# Mutational analysis of a minibinder against a DNA polymerase V subunit

The starting design was an 86-residue minibinder that laid two helices against the autoproteolytic subunit of translesion error-prone DNA polymerase V from Pseudomonadota.

Target sequence: MFPLFYAHATFVGCAAFDAPPQPLPIGAAAVQLGFPSPAEDFEEDRLDLNRLLVRNPLATYIYRASGHSMARAGVLDGDLLVVDRSVTPQNGSLVMAVWEGNQPACKILRICERHIELHSANPEFPPIVIESCTEVEVFVVVSIARQVKRAAVPRAAGA

Starting binder sequence: QREFKLRWFRYQSAFYKAADIEARKLDRGGQRLFRAGLDQYLFLLKNDPEFKEKVKNMSDEELEKFATEKVNEFAEEFKKFLEKNQ

Modelled complex:
């Protein structure tokens, strides 16, 4: 009977096996005050964002974060979480965790002597204590993608 | 014991690293089927007492080699499955 198995979070949003390569030029931005002219200092290096963010497409899933409990860890509502199951979880890893039939949740992993803990980035919530690795699936979040759709309208300068 | 918990995490990551190499040899439909089979295979291994006993004393290098061997075994069986179902 299927309820006797813990399901992987195998609901697909996979990283795109299918996307064609899209190398984009990298600006040679100066670290000095003000930007130098890109035309004068531009390097010809190129970057494919899919290749940067997705190293192992077979093991990589995309989730959308909802809520604000992880904001102090840099995860905002609506962020895309790039989750790579081929990366070994370590103490302090940002993870997607699935346990006891709960919806997948973004947490901070703590590996303790006899158990693991799943922490929110909100200290008002106690960590979830899990005694056995067979009770939980954890997958490392390797990057966060945030699409900026609309910025707040700047106030007029009072100068 | 914490020891198996850490072994499992490392095995799983090594397994998926090796699996990516084999998956790149398949078309997109094959890759989806391959992933599903691997996920089920790992679930069964996670609960296998003989597997648990075998990996307890492996070094990290031995564990990674063992994961690669298991992926290769699965990939060969998967190839046979595809040929049989053409």
């Amino acid at each position: 009977m299927f309820p006797l198995f813990y399901a992987h979070a195998t609901f697909v949003g996979c990283a795109a096996f299918d996307a064609p390569p899209q190398p984009l030029p990298i600006g040679a931005a100066a670290v000095q005050l003000g930007f130098p002219s890109p035309a004068e200092d531009f390097e010809e290096d190129r970057l494919d964002l899919n290749r940067l963010l997705v190293r192992n497409p077979l093991a990589t899933y995309i989730y959308r974060a909802s809520g604000h409990s992880m904001a102090r860890a840099g995860v905002l509502d609506g962020d895309l979480l790039v989750v790579d199951r081929s990366v070994t979880p370590q103490n302090g890893s940002l993870v997607m965790a699935v346990w006891e039939g709960n919806q997948p949740a973004c947490k901070i992993l703590r590996i303790c002597e006899r158990h693991i803990e799943l922490h929110s980035a909100n200290p008002e919530f106690p960590p979830i204590v899990i005694e056995s690795c067979t009770e939980v699936e954890v997958f490392v979040v390797v990057s966060i993608a945030r699409q900026v759709k609309r910025a707040a309208v700047p106030r007029a300068a009072g100068a | 014991q914490r020891e198996f918990k850490l072994r499992w995490f490392r095995y799983q990551s090594a397994f998926y690293k090796a699996a990516d190499i084999e998956a790149r040899k398949l078309d997109r439909g094959g890759q989806r089927l391959f992933r599903a089979g691997l996920d089920q295979y790992l679930f069964l291994l996670k609960n296998d007492p003989e597997f648990k006993e075998k990996v307890k004393n492996m070094s990290d290098e031995e564990l990674e080699k063992f994961a690669t061997e298991k992926v290769n075994e699965f990939a060969e069986e998967f190839k046979k499955f595809l040929e049989k179902n053409q």

Binder helix 1 ran from target Ile111, Ile116 and Cys133, past the Arg85–Pro89 loop, to Asn56 and Leu58. Helix 2 also met target Leu58 and formed salt bridges with target Asp18, Arg85 and Glu137. All structures and changes in binding described here were computed, not measured. Each variant was compared with the reference, the best design up to that point, and all mutations were in the binder.

## Tyr16Trp

Tyr16, in helix 1, lay against target Ala59, Arg85 and Ser86, with a hydrogen bond to Arg85 and a backbone hydrogen bond to Asn56. Tryptophan was predicted to be beneficial, and this variant became the reference. Trp16 gave up the Arg85 hydrogen bond but kept the other contacts and reached target Leu58, suggesting that a broader ring suited this surface.

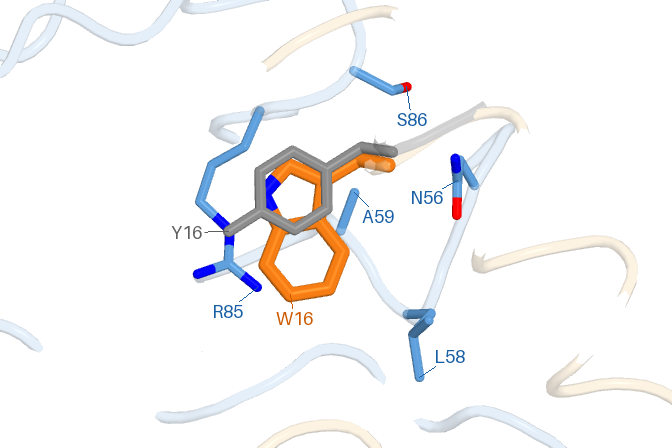
Tyr16Trp near target Leu58, Arg85 and Ser86, with the old side chain in gray, the new one in orange and target residues in blue. Each close-up shows one of several predicted models, with close polar atoms joined by dashes; the description keeps to bonds found in a majority of the models.

## Arg2Glu

Arg2, at the start of helix 1, rested along target Glu113–Ile116 and hydrogen-bonded to the backbone of Cys112 and Glu113. The change to glutamate was predicted to be deleterious. Glu2 made no lasting contact, probably because a shorter, acidic side chain cannot donate those bonds and would be repelled by target Glu113.

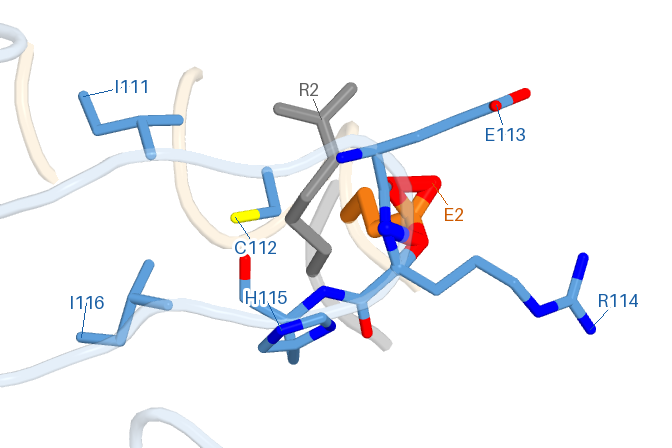
Arg2Glu beside target residues Ile111 to Ile116.

## Ser13Asn

Ser13, in helix 1, sat against target Ser86, Val87 and Thr88 and hydrogen-bonded to Thr88. Asparagine here was predicted to be strongly deleterious. The binder could no longer be placed reliably, perhaps because the loop left too little room for a larger side chain.

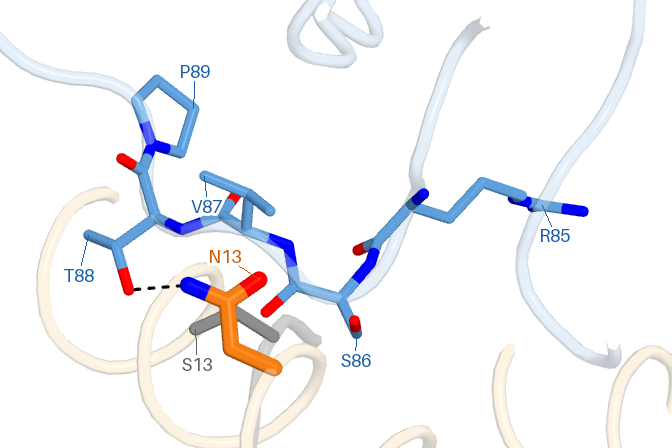
Ser13Asn at the target Arg85–Pro89 loop.

## Lys46Trp

Lys46, in helix 2, formed a salt bridge with target Glu137. Its replacement by tryptophan was predicted to be strongly deleterious. The modelled binding arrangement became uncertain, plausibly because a bulky, uncharged ring now faced an acidic site.

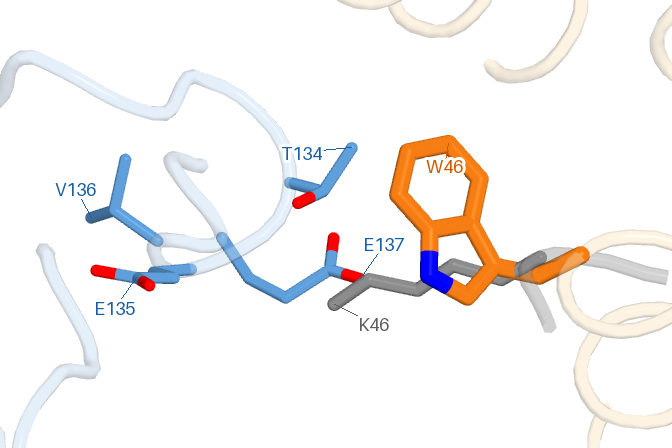
Lys46Trp beside target residues Thr134 to Glu137.

## Phe34Trp

Phe34, in helix 2, leaned on target Leu58. A strongly deleterious effect was predicted for tryptophan. No dependable model of the complex emerged, and the larger ring may simply not have fitted.

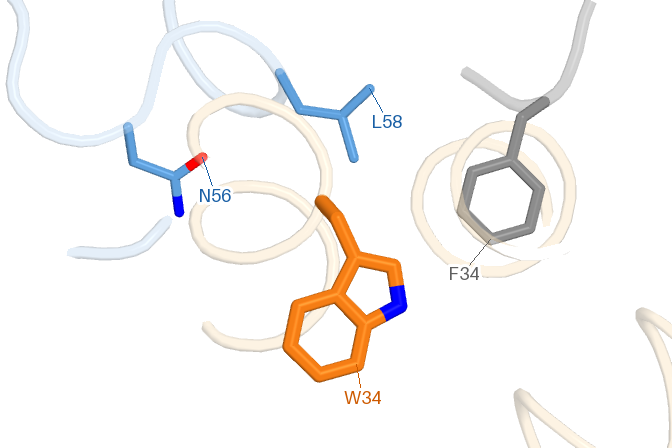
Phe34Trp, overlaid on the reference pose, near target Asn56 and Leu58.

## Phe34Tyr

The same Leu58-facing phenylalanine was changed to tyrosine. This mutation was predicted to be neutral and was not retained. Tyr34 preserved the contact, suggesting that the site tolerated an added hydroxyl provided the ring stayed the same size.

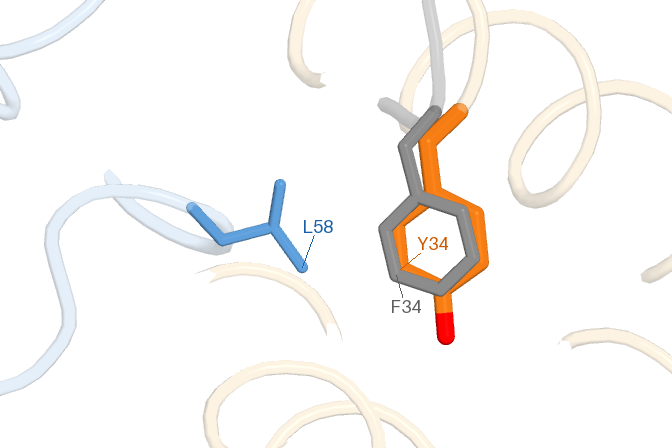
Phe34Tyr next to target Leu58.

## Arg2Trp and Trp8Tyr

Two helix 1 residues changed together: Arg2, which lined target Glu113–Ile116, and Trp8, which hydrogen-bonded to target Glu137. The pair was predicted to be neutral, leaving the reference unchanged. Trp2 still covered target Arg114–Ile116 and bonded to the Glu113 backbone, whereas Tyr8 had no consistent partner. A large hydrogen-bond donor may therefore serve at position 2 without a positive charge, although opposing effects could have cancelled.

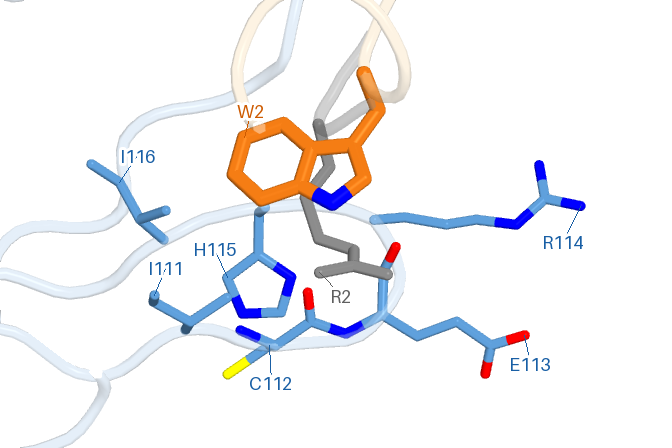
Arg2Trp beside target residues Ile111 to Ile116.

## Arg28Lys and Asp39Gln

In helix 2, Arg28 formed a salt bridge with target Asp18, while Asp39 formed one with target Arg85 and hydrogen-bonded to Tyr61. Together, the mutations were predicted to be deleterious. The position of the binder became unclear. Losing the negative charge opposite target Arg85 was a plausible cause, but it could not be separated from the change at position 28.

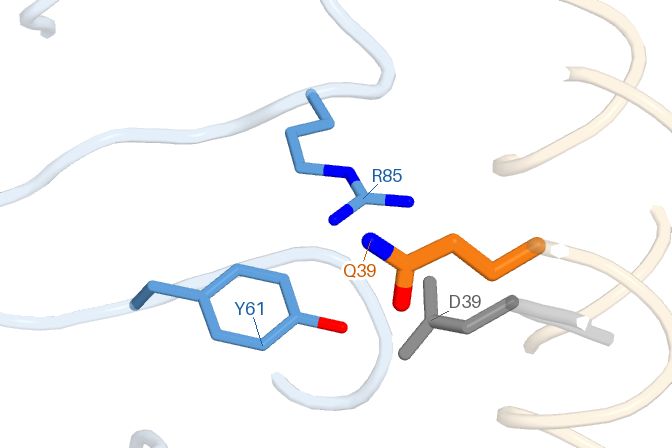
Asp39Gln near target Tyr61 and Arg85.

## Asp39Glu

Asp39, the partner of target Tyr61 and Arg85, was next lengthened to glutamate. The prediction was a beneficial effect, and the variant became the reference. Glu39 retained both the hydrogen bond and the salt bridge, so its extra reach may have improved their geometry.

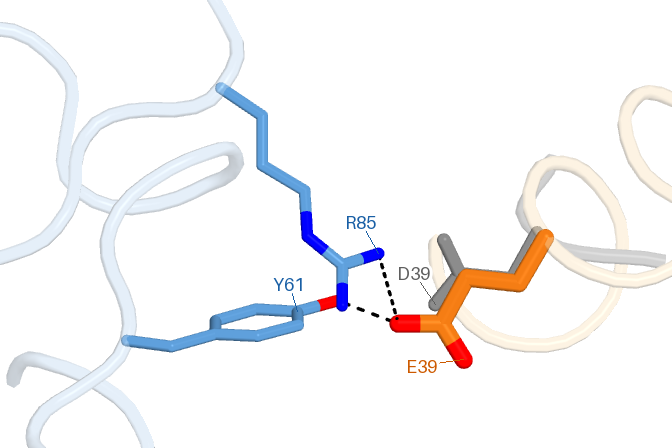
Asp39Glu near target Tyr61 and Arg85.

## Asn57Gln

Asn57 lay in a binder loop and had no persistent contact with the target. Glutamine was predicted to be beneficial and was carried forward. Gln57 did not engage the target either, so the contacts did not explain the gain.

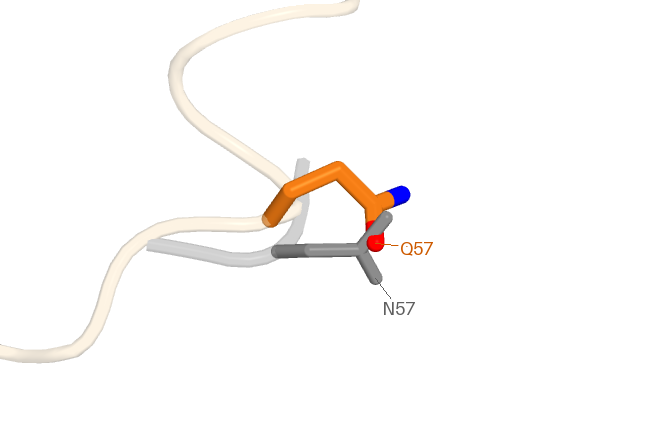
Asn57Gln, with no target residue close enough to be drawn.

## Ala19Phe and Gly37Ala

Ala19, in helix 1, only grazed target Leu58, and Gly37, in helix 2, made no stable target contact. The combination was predicted to be beneficial, and both mutations entered the reference. Phe19 settled against Leu58, while Ala37 remained out of contact. Binder Asp20 gained hydrogen bonds to the backbone of target Leu58 and Ala59, and Trp16 lost its contacts with those residues and Asn56. Fuller burial of the leucine or alanine's greater helix propensity could have helped, but neither mutation was tested alone.

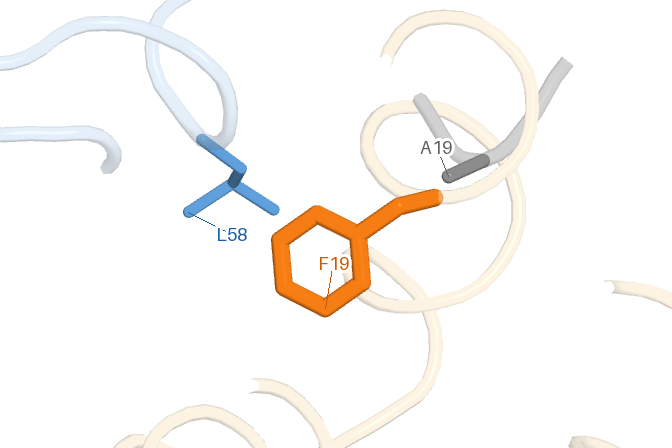
Ala19Phe next to target Leu58.

## Lys46Leu

Lys46 now formed salt bridges with target Glu135 and Glu137 and hydrogen-bonded to the Val136 backbone. Leucine was predicted to be deleterious. Leu46 merely brushed the glutamates, consistent with a need for the charged amino group of lysine.

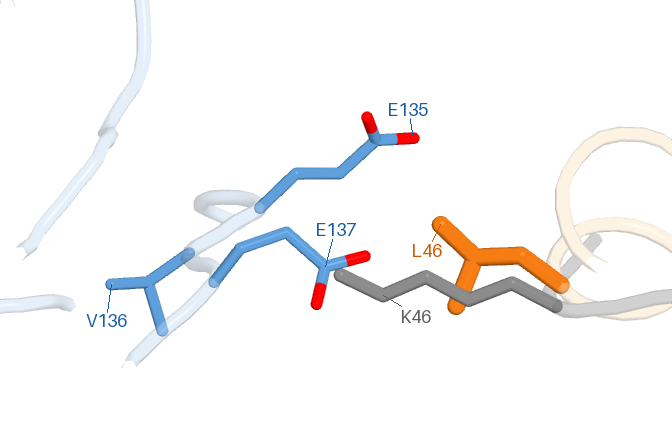
Lys46Leu near target Glu135, Val136 and Glu137.

## Lys5Ile and Ser13Ala

In helix 1, Lys5 touched target Ile116 and Val136 and bonded to the backbone of Ser132 and Thr134, while Ser13 still hydrogen-bonded to target Thr88. This double mutation was predicted to be beneficial and gave the next reference. Ile5 lost the hydrogen bonds but nestled against target Ile116 and Cys133, a nonpolar patch that probably suited it. Ala13 stayed against target Ser86–Thr88 without the hydrogen bond, so small size seemed to matter more there than the hydroxyl. The gain could not be assigned to either mutation.

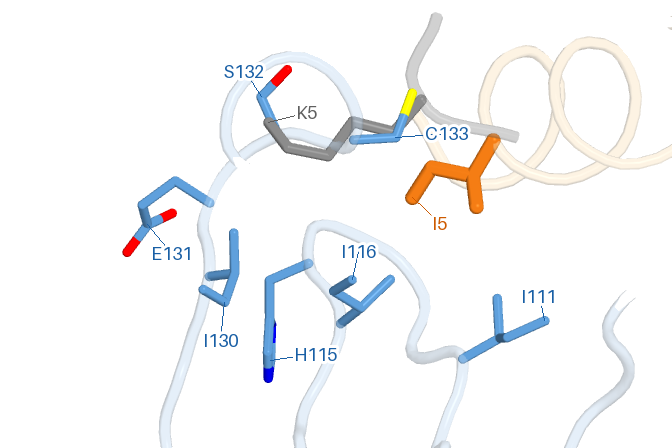
Lys5Ile near target Ile111, Ile116, Ser132 and Cys133.

## Leu6Ile

Leu6, in helix 1, rested on target Ile111. Isoleucine was predicted to be neutral and was not adopted. Ile6 made only light contact with target Ile111 and Ile116, suggesting that close packing here contributed little.

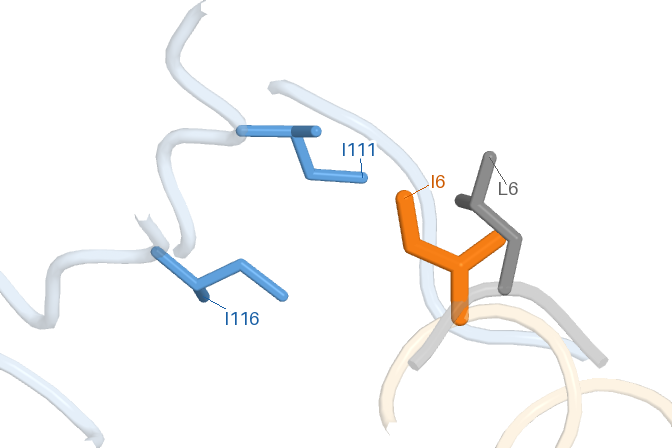
Leu6Ile near target Ile111 and Ile116.

## Arg24Val

Arg24, in helix 1, lay across target Phe17 and Leu58. The predicted effect of valine was neutral, and arginine was kept. Val24 scarcely reached either residue, which implied that these contacts were dispensable.

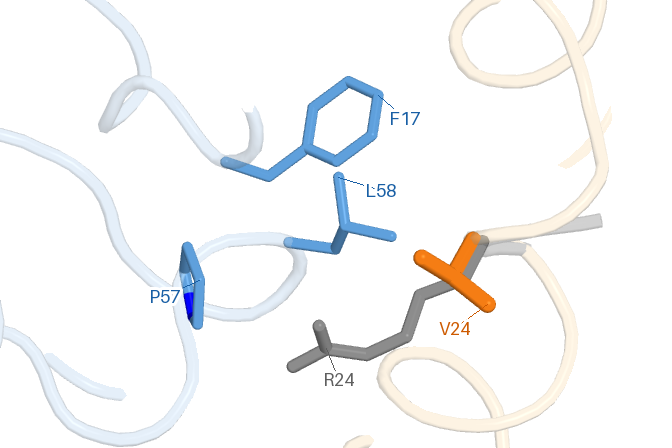
Arg24Val near target Phe17, Pro57 and Leu58.

## Lys46Met

In this reference, Lys46 touched target Cys133 and Thr134, bonded to the backbone of Cys133 and Val136, and paired with Glu137. Methionine was predicted to be strongly deleterious. Met46 kept only marginal contact with target Thr134 and Glu137. Because methionine resembles lysine in shape, the lost charge and hydrogen bonds were the likely cause, as with leucine and tryptophan.

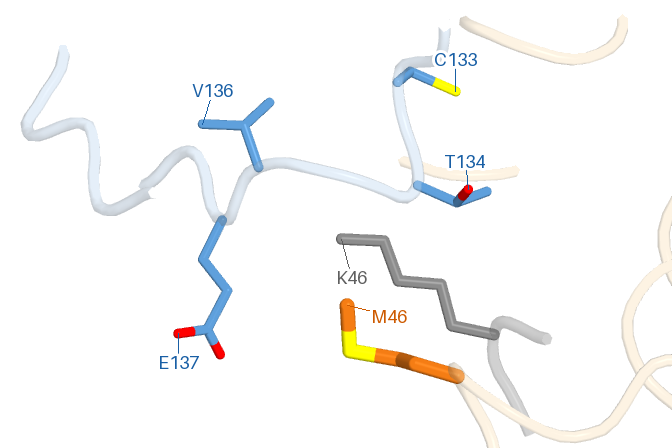
Lys46Met near target Cys133, Thr134, Val136 and Glu137.

## Phe9Val

Phe9, in helix 1, sat among target Pro89, Leu109, Ile111 and Val138. Shortening it to valine was predicted to be strongly deleterious. Val9 reached only Pro89, presumably leaving this hydrophobic pocket underfilled, and binder Arg2 also lost its contacts with target Ile111.

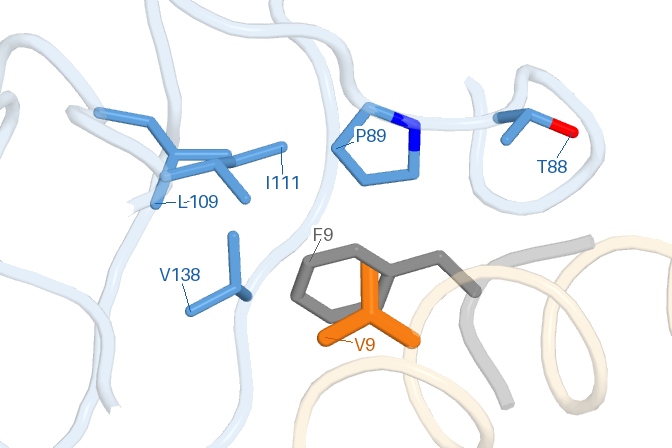
Phe9Val near target Pro89, Leu109, Ile111 and Val138.

## Final design and interface requirements

The best design carried Lys5Ile, Ser13Ala, Tyr16Trp, Ala19Phe, Gly37Ala, Asp39Glu and Asn57Gln. It had a confidently modelled interface and was predicted to bind far better than the starting design.

Final binder sequence: QREFILRWFRYQAAFWKAFDIEARKLDRGGQRLFRAALEQYLFLLKNDPEFKEKVKQMSDEELEKFATEKVNEFAEEFKKFLEKNQ

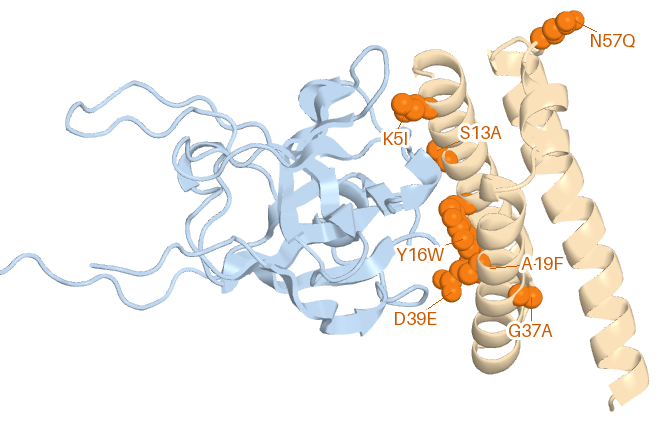
The final complex, with the target in pale blue, the binder in pale orange and side chains that differ from the start as orange spheres.

The predictions favor a large hydrophobic side chain, phenylalanine, at binder position 9 to fill the pocket of target Pro89, Leu109, Ile111 and Val138. They also favor a small residue at 13 against the target Ser86–Thr88 loop, with tryptophan at 16 beside target Arg85 and Ser86. Complementary charges are preferred on helix 2: glutamate at 39 for target Arg85 and Tyr61, and lysine at 46 for target Glu137 and the nearby backbone. Position 2 appears to need a large hydrogen-bond donor, and position 34 a ring the size of phenylalanine or tyrosine. Isoleucine at 5, against target Ile116 and Cys133, and phenylalanine at 19, against target Leu58, have support only from paired mutations.

The changes that the predictions disfavor are an acidic residue at binder position 2, a small side chain at 9, added bulk at 13, tryptophan at 34 and an uncharged, hydrophobic residue at 46.